Engineer: How does a binder grip a surface that is greasy in one place and charged in the next? This target offers a nonpolar patch on its helices, with acidic side chains around it and a polar loop alongside. The binder needs oily side chains for the patch, and polar or basic ones for the rim. The target is the HTH rpiR-type domain-containing protein from Tetragenococcus, and the binder is a nanobody.

Target sequence: MRLEERINQVDSFSNTEYVLLEYLISSKSKVINMQAAELAKHTFTSPASVTRLSQKLGFSGFNEFKFVFKTRSE
Starting nanobody: QVQLVESGGGLVQPGGRLRLSCAASGFTFSSYIMQWYRQSPGTERELVAAISRSGGKTDYGDSVKGRFTISRDNAKTTVYLEMNSLKPEDTATYYCSALYGLRLYWGRGTQVTVSS

In silico complex, binder last:
């Protein structure tokens, strides 16, 4: 299943998840070089929230999400 | 082409109310998760409210919870923000935003000013 389709199948995200998604989409070139802790710092969230969002989208964690996210820019 | 056009902003006194509207076009509206953001000069953009694709779930920023209500009318392709008990700190440009796939769309914004 494509990443866009995984996102489109989620009916709603929490406030924290929307903040993370906005940053991921708006700052893709920066995000692909970040660890979960750095992303959490930039968004005023937690590394656990980053992991939970990744898992909500069907990935094992942020690293798997990030690999797919990076390749989808093409 | 996706367009988001906000309206309903203006000048109100503290304690007042406003209703913002965001008319959407260019995609199937029911496929969008819709949000309101706001930004004051010199600050970063702040998520105010979000509403699910179906309209059945909502979430709010802590500073507006209990005072603001987001809603949507999928037949009119419009999202609303009802703002009650307005405070000077609510003064900002309010932006409608839409999430569709890996795309995040923005309107041009509408100004809300709360001042005596």
């Amino acid at each position: 299943m494509r990443l866009e389709e995984r996102i489109n199948q989620v009916d709603s995200f929490s406030n924290t998840e929307y903040v993370l998604l906005e940053y991921l989409i708006s700052s893709k070139s920066k995000v692909i070089n970040m660890q979960a802790a750095e992303l959490a710092k930039h968004t005023f969230t937690s590394p656990a929230s980053v992991t939970r969002l990744s898992q909500k989208l069907g990935f094992s964690g942020f690293n798997e999400f990030k690999f797919v996210f990076k390749t989808r820019s093409e | 082409q996706v367009q988001l056009v906000e309206s309903g902003g203006g000048l109100v006194q503290p304690g007042g109310r406003l209703r913002l509207s965001c008319a959407a076009s260019g995609f199937t509206f029911s496929s969008y998760i819709m949000q309101w953001y706001r930004q004051s000069p010199g600050t970063e953009r702040e998520l105010v409210a979000a509403i699910s694709r179906s309209g059945g779930k909502t979430d709010y920023g802590d500073s507006v919870k209990g005072r603001f209500t987001i809603s949507r009318d999928n037949a009119k392709t419009t999202v609303y923000l009802e703002m009650n008990s307005l405070k000077p700190e609510d003064t900002a440009t309010y932006y409608c935003s839409a999430l569709y796939g890996l795309r995040l769309y923005w309107g041009r914004g509408t100004q809300v000013t709360v001042s005596s």

Analyst: Each effect we discuss rests on how a structure prediction model scores the interface; the structures are computed too, and nothing is measured. Numbers simply count along each chain, not by an antibody scheme. In the starting model, binder L102 in CDR3 sits on the target's L3, E4, I7, F69 and R72, while CDR1 and CDR2 cover the loop and Y18. Framework R45 forms a salt bridge with target E22.

Engineer: The first round tests L102->F, at that greasy CDR3 contact. Does the swap leave predicted binding intact?

Analyst: Yes, and the model expects it to improve. F102 keeps L3, I7 and F69, gives up E4 and R72, and adds L24, I25 and K28. Probably the larger aromatic side chain covers more nonpolar surface. F102 joins the baseline.

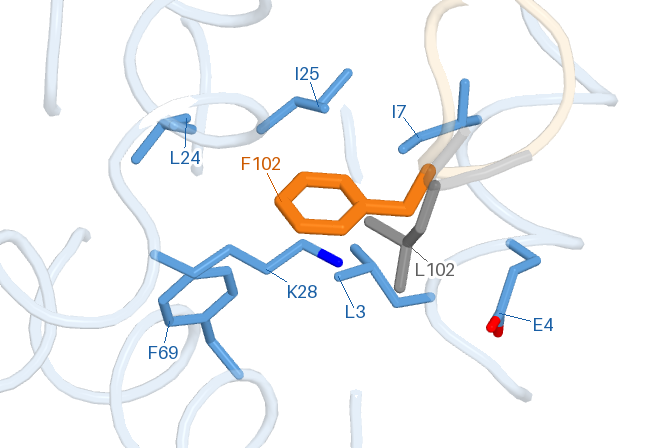
L102->F with target L3, E4, I7, L24, I25, K28 and F69; old side chain gray, new one orange, target residues blue. Only one of the repeated predictions is pictured each time, with dashes for its possible hydrogen bonds; the description keeps to bonds found in a majority of the models.

Engineer: Next, R53->M in CDR2 together with G101->D in CDR3. R53's side chain hydrogen-bonds to the backbone of target I7 and V10, and its own backbone pairs with D11. G101 makes a backbone hydrogen bond to N8. What verdict would you give the pair for binding the target?

Analyst: Unfavourable; predicted binding goes down by a large margin. M53 hardly meets N8, and nearby hydrogen bonds to D11 vanish. D101 still bonds to N8 and now sits against E4. Methionine can't replace arginine's polar contacts, and D101 puts acid beside acid, but the pair can't tell us which matters more. The baseline stands.

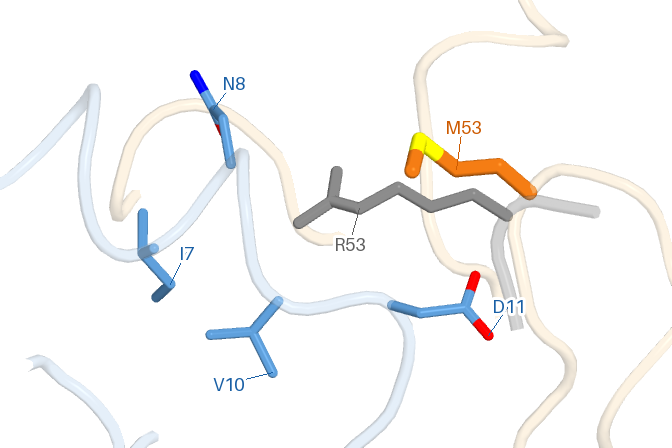
R53->M with target I7, N8, V10 and D11.

Engineer: L104->Q is a single swap in CDR3, where L104 rests on target E22 and I25. Is it true, as my colleague thinks, that this variant is predicted to bind more poorly than the baseline?

Analyst: Yes, your colleague is right, by the model's estimate. Q104 keeps I25 but loses E22, and some contacts with D11 disappear elsewhere. A polar side chain is probably a poorer match for I25 than leucine. We keep L104.

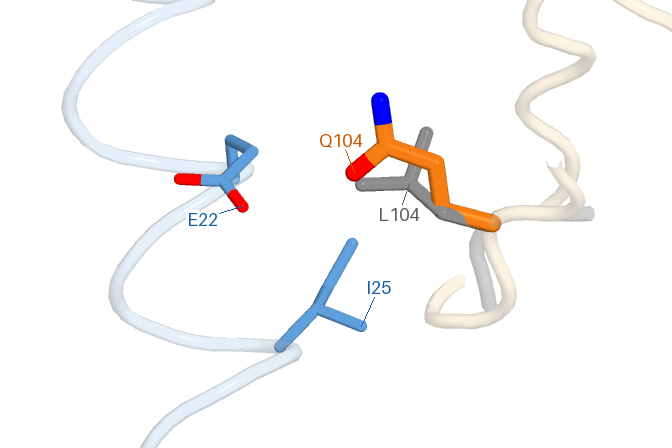
L104->Q with target E22 and I25.

Engineer: Back to position 102, with F102->V. The phenylalanine covers L3, I7, L24, I25, K28 and F69. Does the swap leave predicted binding unchanged?

Analyst: No, it is expected to go down. V102 touches L3 alone out of that group. The likely reason is size: valine is too small to cover the patch. F102 remains.

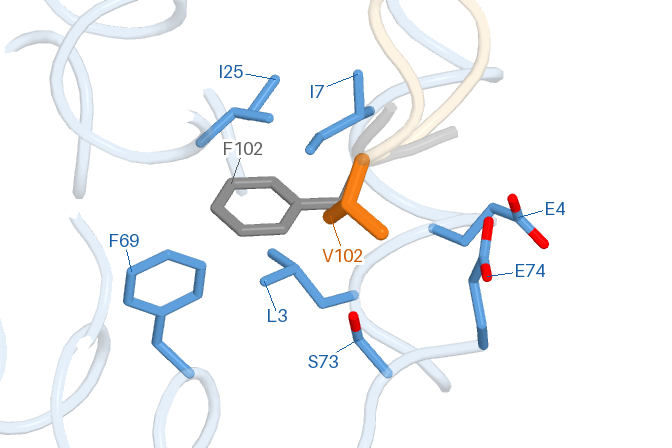
F102->V with target L3, E4, I7, I25, F69, S73 and E74.

Engineer: This round pairs I33->F in CDR1 with L104->V in CDR3. I33 lies against target D11, F13 and Y18; L104 against E22 and I25. Does the pair leave predicted binding intact?

Analyst: No, the model has it badly impaired. F33 keeps all three neighbours, whereas V104 has only a marginal touch on I25. Lost reach at 104 may contribute, but F33 can't be cleared, since the two came together. The baseline is unchanged.

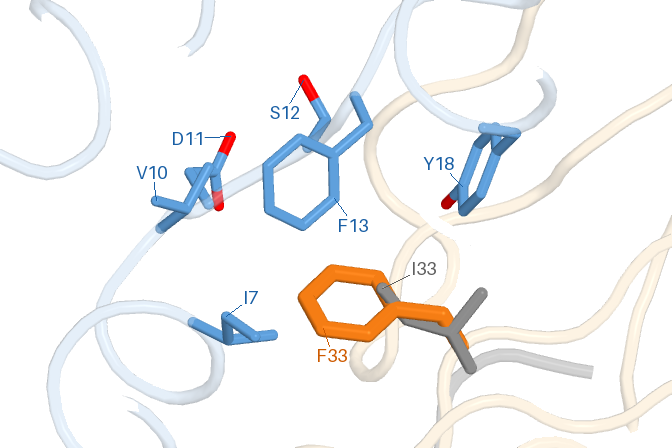
I33->F with target I7, V10, D11, S12, F13 and Y18.

Engineer: Now D59->T in CDR2. D59's side chain hydrogen-bonds to the backbone of target N15 and also lies against that residue. What verdict would you give it for binding the target?

Analyst: Favourable; predicted binding goes up. T59 bonds to the backbone of F13 instead, and touches both N15 and Y18. Some contacts with D11 are lost, so the tally is mixed. Removing a negative charge from a binder that faces several target acids may be what helps. T59 enters the baseline.

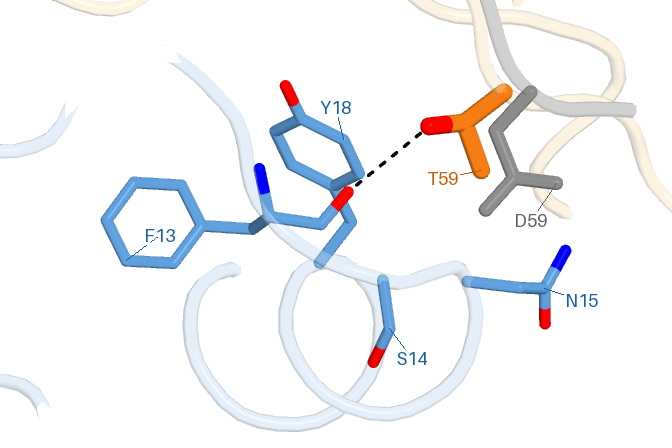
D59->T with target F13, S14, N15 and Y18.

Engineer: R103->K, in CDR3. R103 makes only slight contact with target I25. Is it true, as my colleague thinks, that this variant is predicted to bind more poorly than the baseline?

Analyst: No, the prediction is comparable binding. K103 grazes I25 and E74. The positive charge is kept at a spot with little contact, which probably explains the flat result. R103 stays.

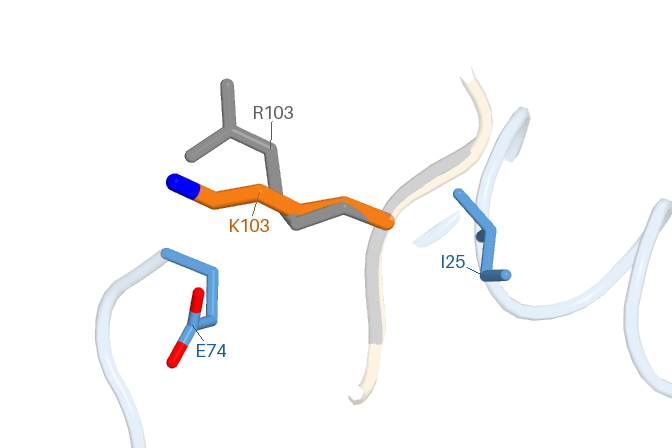
R103->K with target I25 and E74.

Engineer: Two tyrosines next: Q35->Y in CDR1 and L104->Y in CDR3. Q35 has a faint contact with target Y18, and L104 covers E22 and I25. Does the pair leave predicted binding unchanged?

Analyst: No, it is predicted to go down sharply. The model can't place either new side chain with confidence, so there are no contacts to interpret. Two bulky rings may simply not fit, though the pair doesn't show which one is at fault. Neither is kept.

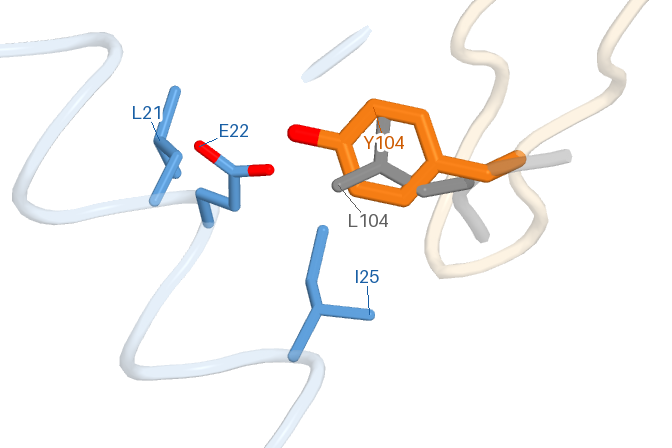
L104->Y with target L21, E22 and I25.

Engineer: F102->G strips position 102 to a bare backbone. The phenylalanine there covers L3, I7, L24, I25 and F69. Does the swap leave predicted binding intact?

Analyst: No, the model says it impairs binding. G102 only brushes E4, I7 and I25. R53 gains a salt bridge with D11, yet the result is still worse. Without a side chain, there is presumably nothing to cover the greasy patch. F102 stays in the baseline.

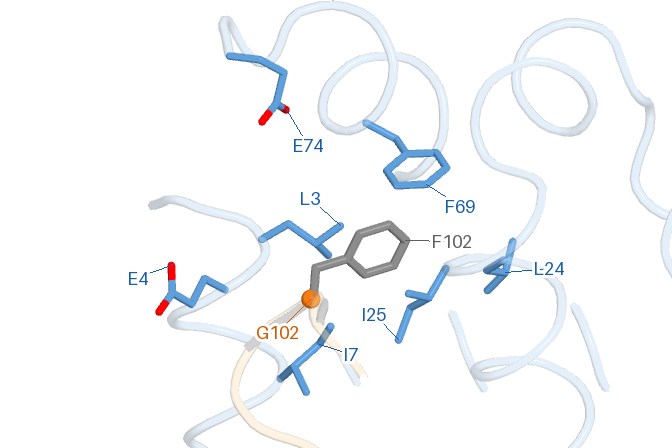
F102->G with target L3, E4, I7, L24, I25, F69 and E74.

Engineer: L99->R and Y100->W come together in CDR3. L99 lightly touches target Y18, L21 and I25, while Y100 sits on N8. What verdict would you give the pair for binding the target?

Analyst: Unfavourable; predicted binding falls a long way. R99 forms a salt bridge with E22 and W100 reaches E4 as well as N8, but contacts from I33, L47 and Y60 are lost. Perhaps the larger side chains disturb the surrounding fit; the pair hides which one does. The baseline holds.

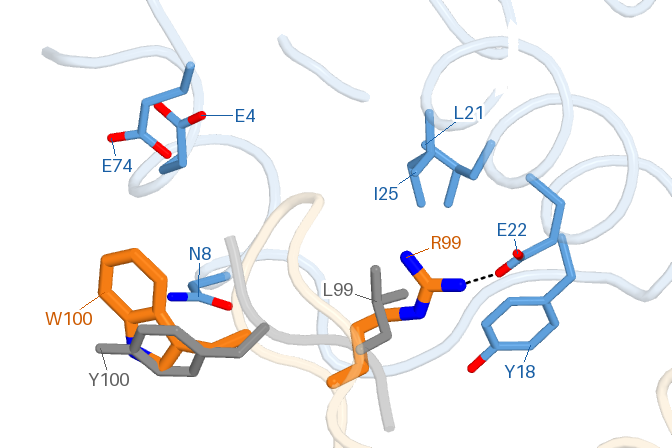
L99->R and Y100->W with target E4, N8, Y18, L21, E22, I25 and E74.

Engineer: G101->Y and F102->W, neighbours in CDR3. G101 has its backbone hydrogen bond to target N8, and F102 its greasy contacts. Is it true, as my colleague thinks, that this variant is predicted to bind more poorly than the baseline?

Analyst: Yes, the model agrees with your colleague. W102 actually touches more of the target, including L21, L57 and F65, and Y101 sits on E4 and N8. But G101's backbone bond is gone, as is Y60's to N15. Bulk may cost more here than the added contact returns, though the two swaps aren't separated. Both are dropped.

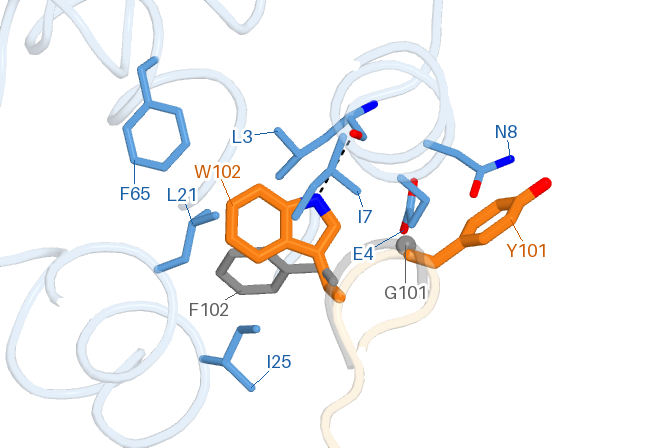
G101->Y and F102->W with target L3, E4, I7, N8, L21, I25 and F65.

Engineer: R53->K in CDR2 with F102->I in CDR3. R53's side chain bonds to the backbone of target N8 and V10; F102 covers the patch. Does the pair leave predicted binding unchanged?

Analyst: Yes, essentially unchanged. K53 keeps the bond to N8's backbone, I102 touches only L3, and R103 gains a salt bridge with E4. Lysine preserves the positive charge, which may help, but one swap could be masking the other. The baseline isn't altered.

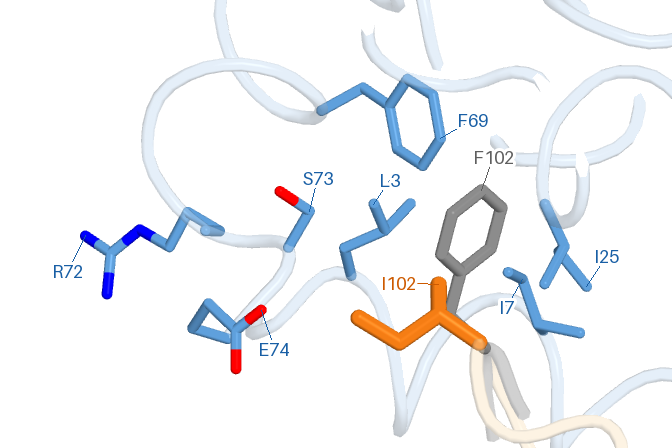
F102->I with target L3, I7, I25, F69, R72, S73 and E74.

Engineer: Y100->T, in CDR3, where Y100 lies against target N8. Does the swap leave predicted binding intact?

Analyst: Yes, about the same in the model. T100 hydrogen-bonds to N8 in place of the tyrosine's packing. One polar contact probably makes up for the smaller surface. Y100 is retained.

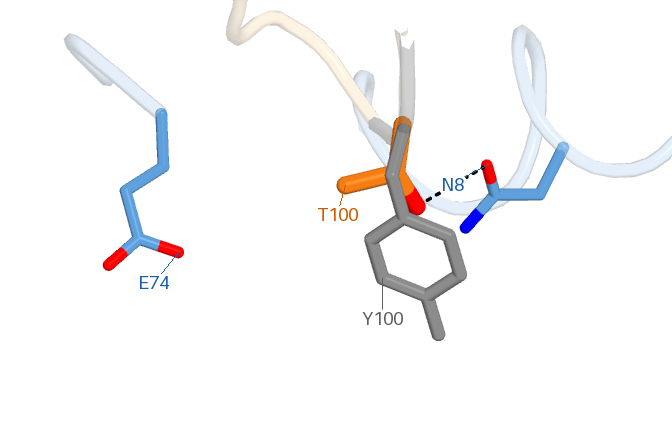
Y100->T with target N8 and E74.

Engineer: S52->N in CDR2 and Y100->H in CDR3. S52 rests on target D11, and Y100 on N8. What verdict would you give the pair for binding the target?

Analyst: Favourable; predicted binding goes up. N52 hydrogen-bonds to D11 and H100 to N8, while T59 loses contacts with F13 and N15. Polar side chains suit these polar neighbours, which is a plausible reason, but the gain belongs to the pair. Both enter the baseline.

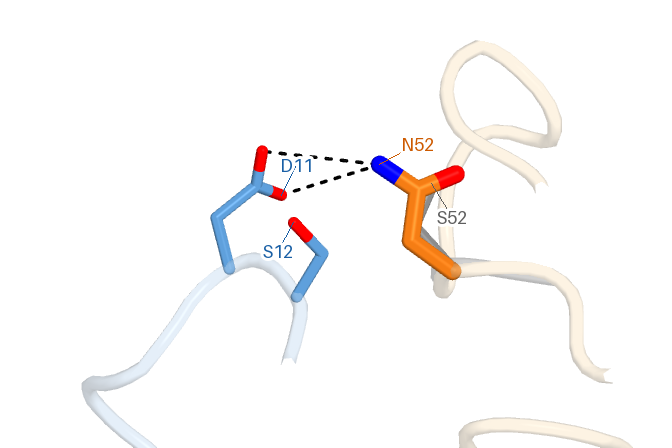
S52->N with target D11 and S12.

Engineer: Q35->E, in CDR1, where Q35 just reaches target Y18. Is it true, as my colleague thinks, that this variant is predicted to bind more poorly than the baseline?

Analyst: Yes, the prediction supports your colleague. E35 packs more fully against Y18, and T59 regains contacts, so contacts alone don't explain the drop. Another negative charge facing an acidic target is the likelier problem. Q35 stays.

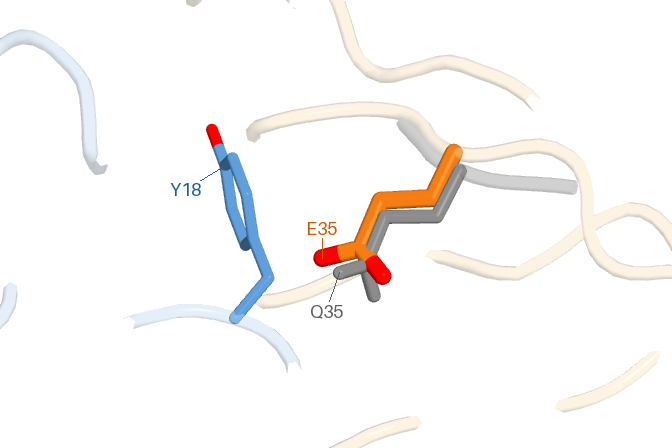
Q35->E with target Y18.

Engineer: G101->P tests the CDR3 glycine by itself. Its backbone hydrogen-bonds to target N8. Does the swap leave predicted binding unchanged?

Analyst: No, it is predicted to go down, and by a lot. P101 sits on I7, the bond to N8 is lost, and F102 no longer touches L24 or I25. Proline is far more rigid than glycine, so the loop probably can't keep its shape. G101 is kept.

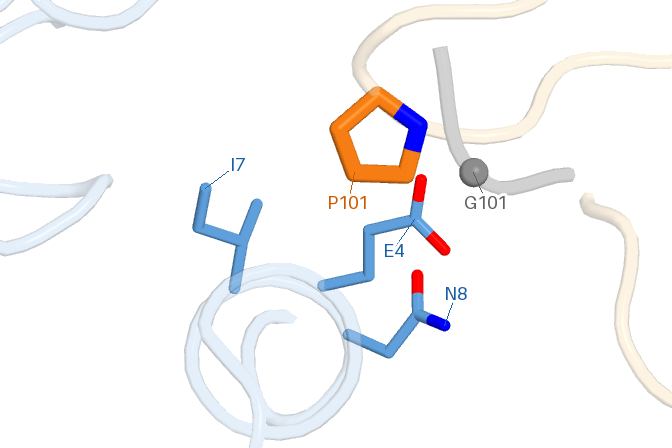
G101->P with target E4, I7 and N8.

Engineer: I33->L in CDR1 and F102->L in CDR3. I33 lies on target F13 and Y18; F102 covers L3, I7, L24, I25, K28 and F69. Does the pair leave predicted binding intact?

Analyst: Yes, and the model expects it to improve. L33 keeps F13 and Y18. L102 holds L3, I7, I25 and F69, and meets E4 and R72. Both leucines suit nonpolar surroundings, but the contacts don't show why they beat the previous pair, or which one matters. Both are carried forward.

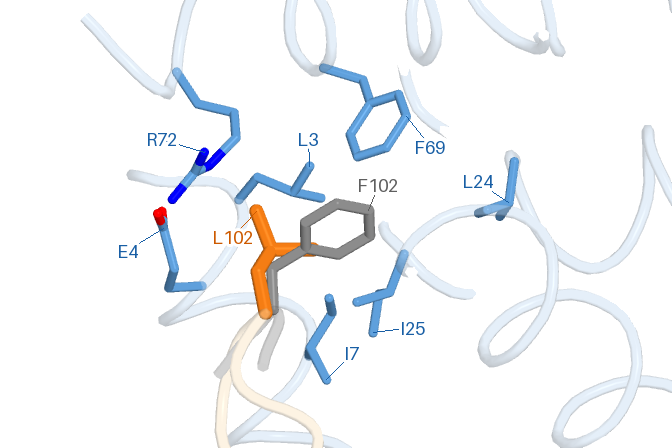
F102->L with target L3, E4, I7, L24, I25, F69 and R72.

Engineer: So where does the design end up?

Analyst: This last baseline is the best overall, and it is predicted to bind far better than the start. It differs at four positions: L33, N52, T59 and H100. Position 102 is leucine again, as it was at the outset.

Final nanobody: QVQLVESGGGLVQPGGRLRLSCAASGFTFSSYLMQWYRQSPGTERELVAAINRSGGKTTYGDSVKGRFTISRDNAKTTVYLEMNSLKPEDTATYYCSALHGLRLYWGRGTQVTVSS

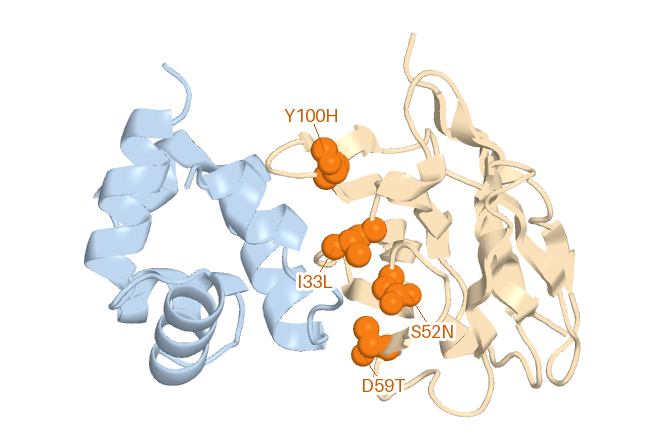
The whole final complex, target pale blue and binder pale orange, with side chains that differ from the start as orange spheres.

Engineer: What does this target want from a binder?

Analyst: The predictions favor a substantial nonpolar side chain at 102, over L3, I7, I25 and F69. Leucine and phenylalanine both do well there; valine and glycine fall short, and tryptophan lost alongside a change at 101. Position 104 favors leucine over glutamine, and valine and tyrosine appeared only in losing pairs.

Keep glycine at 101: proline alone is predicted to be very costly, and aspartate and tyrosine were in losing pairs. At 33, leucine came with a gain and phenylalanine with a loss, each in a pair.

Around the rim, match the target's polarity and charge. Position 59 favors threonine over aspartate, and 35 favors glutamine over glutamate, so avoid adding negative charge there. Position 53 seems to want a basic side chain, though only pairs tested it. Asparagine at 52 and histidine at 100 offer hydrogen bonds to D11 and N8, and their gain was shared. R45 and K57 form modelled salt bridges with E22 and D11; neither was varied, so keeping them is sensible but untested.

Finally, don't just count contacts. Some variants gained a salt bridge or more greasy contact and were still predicted to bind worse.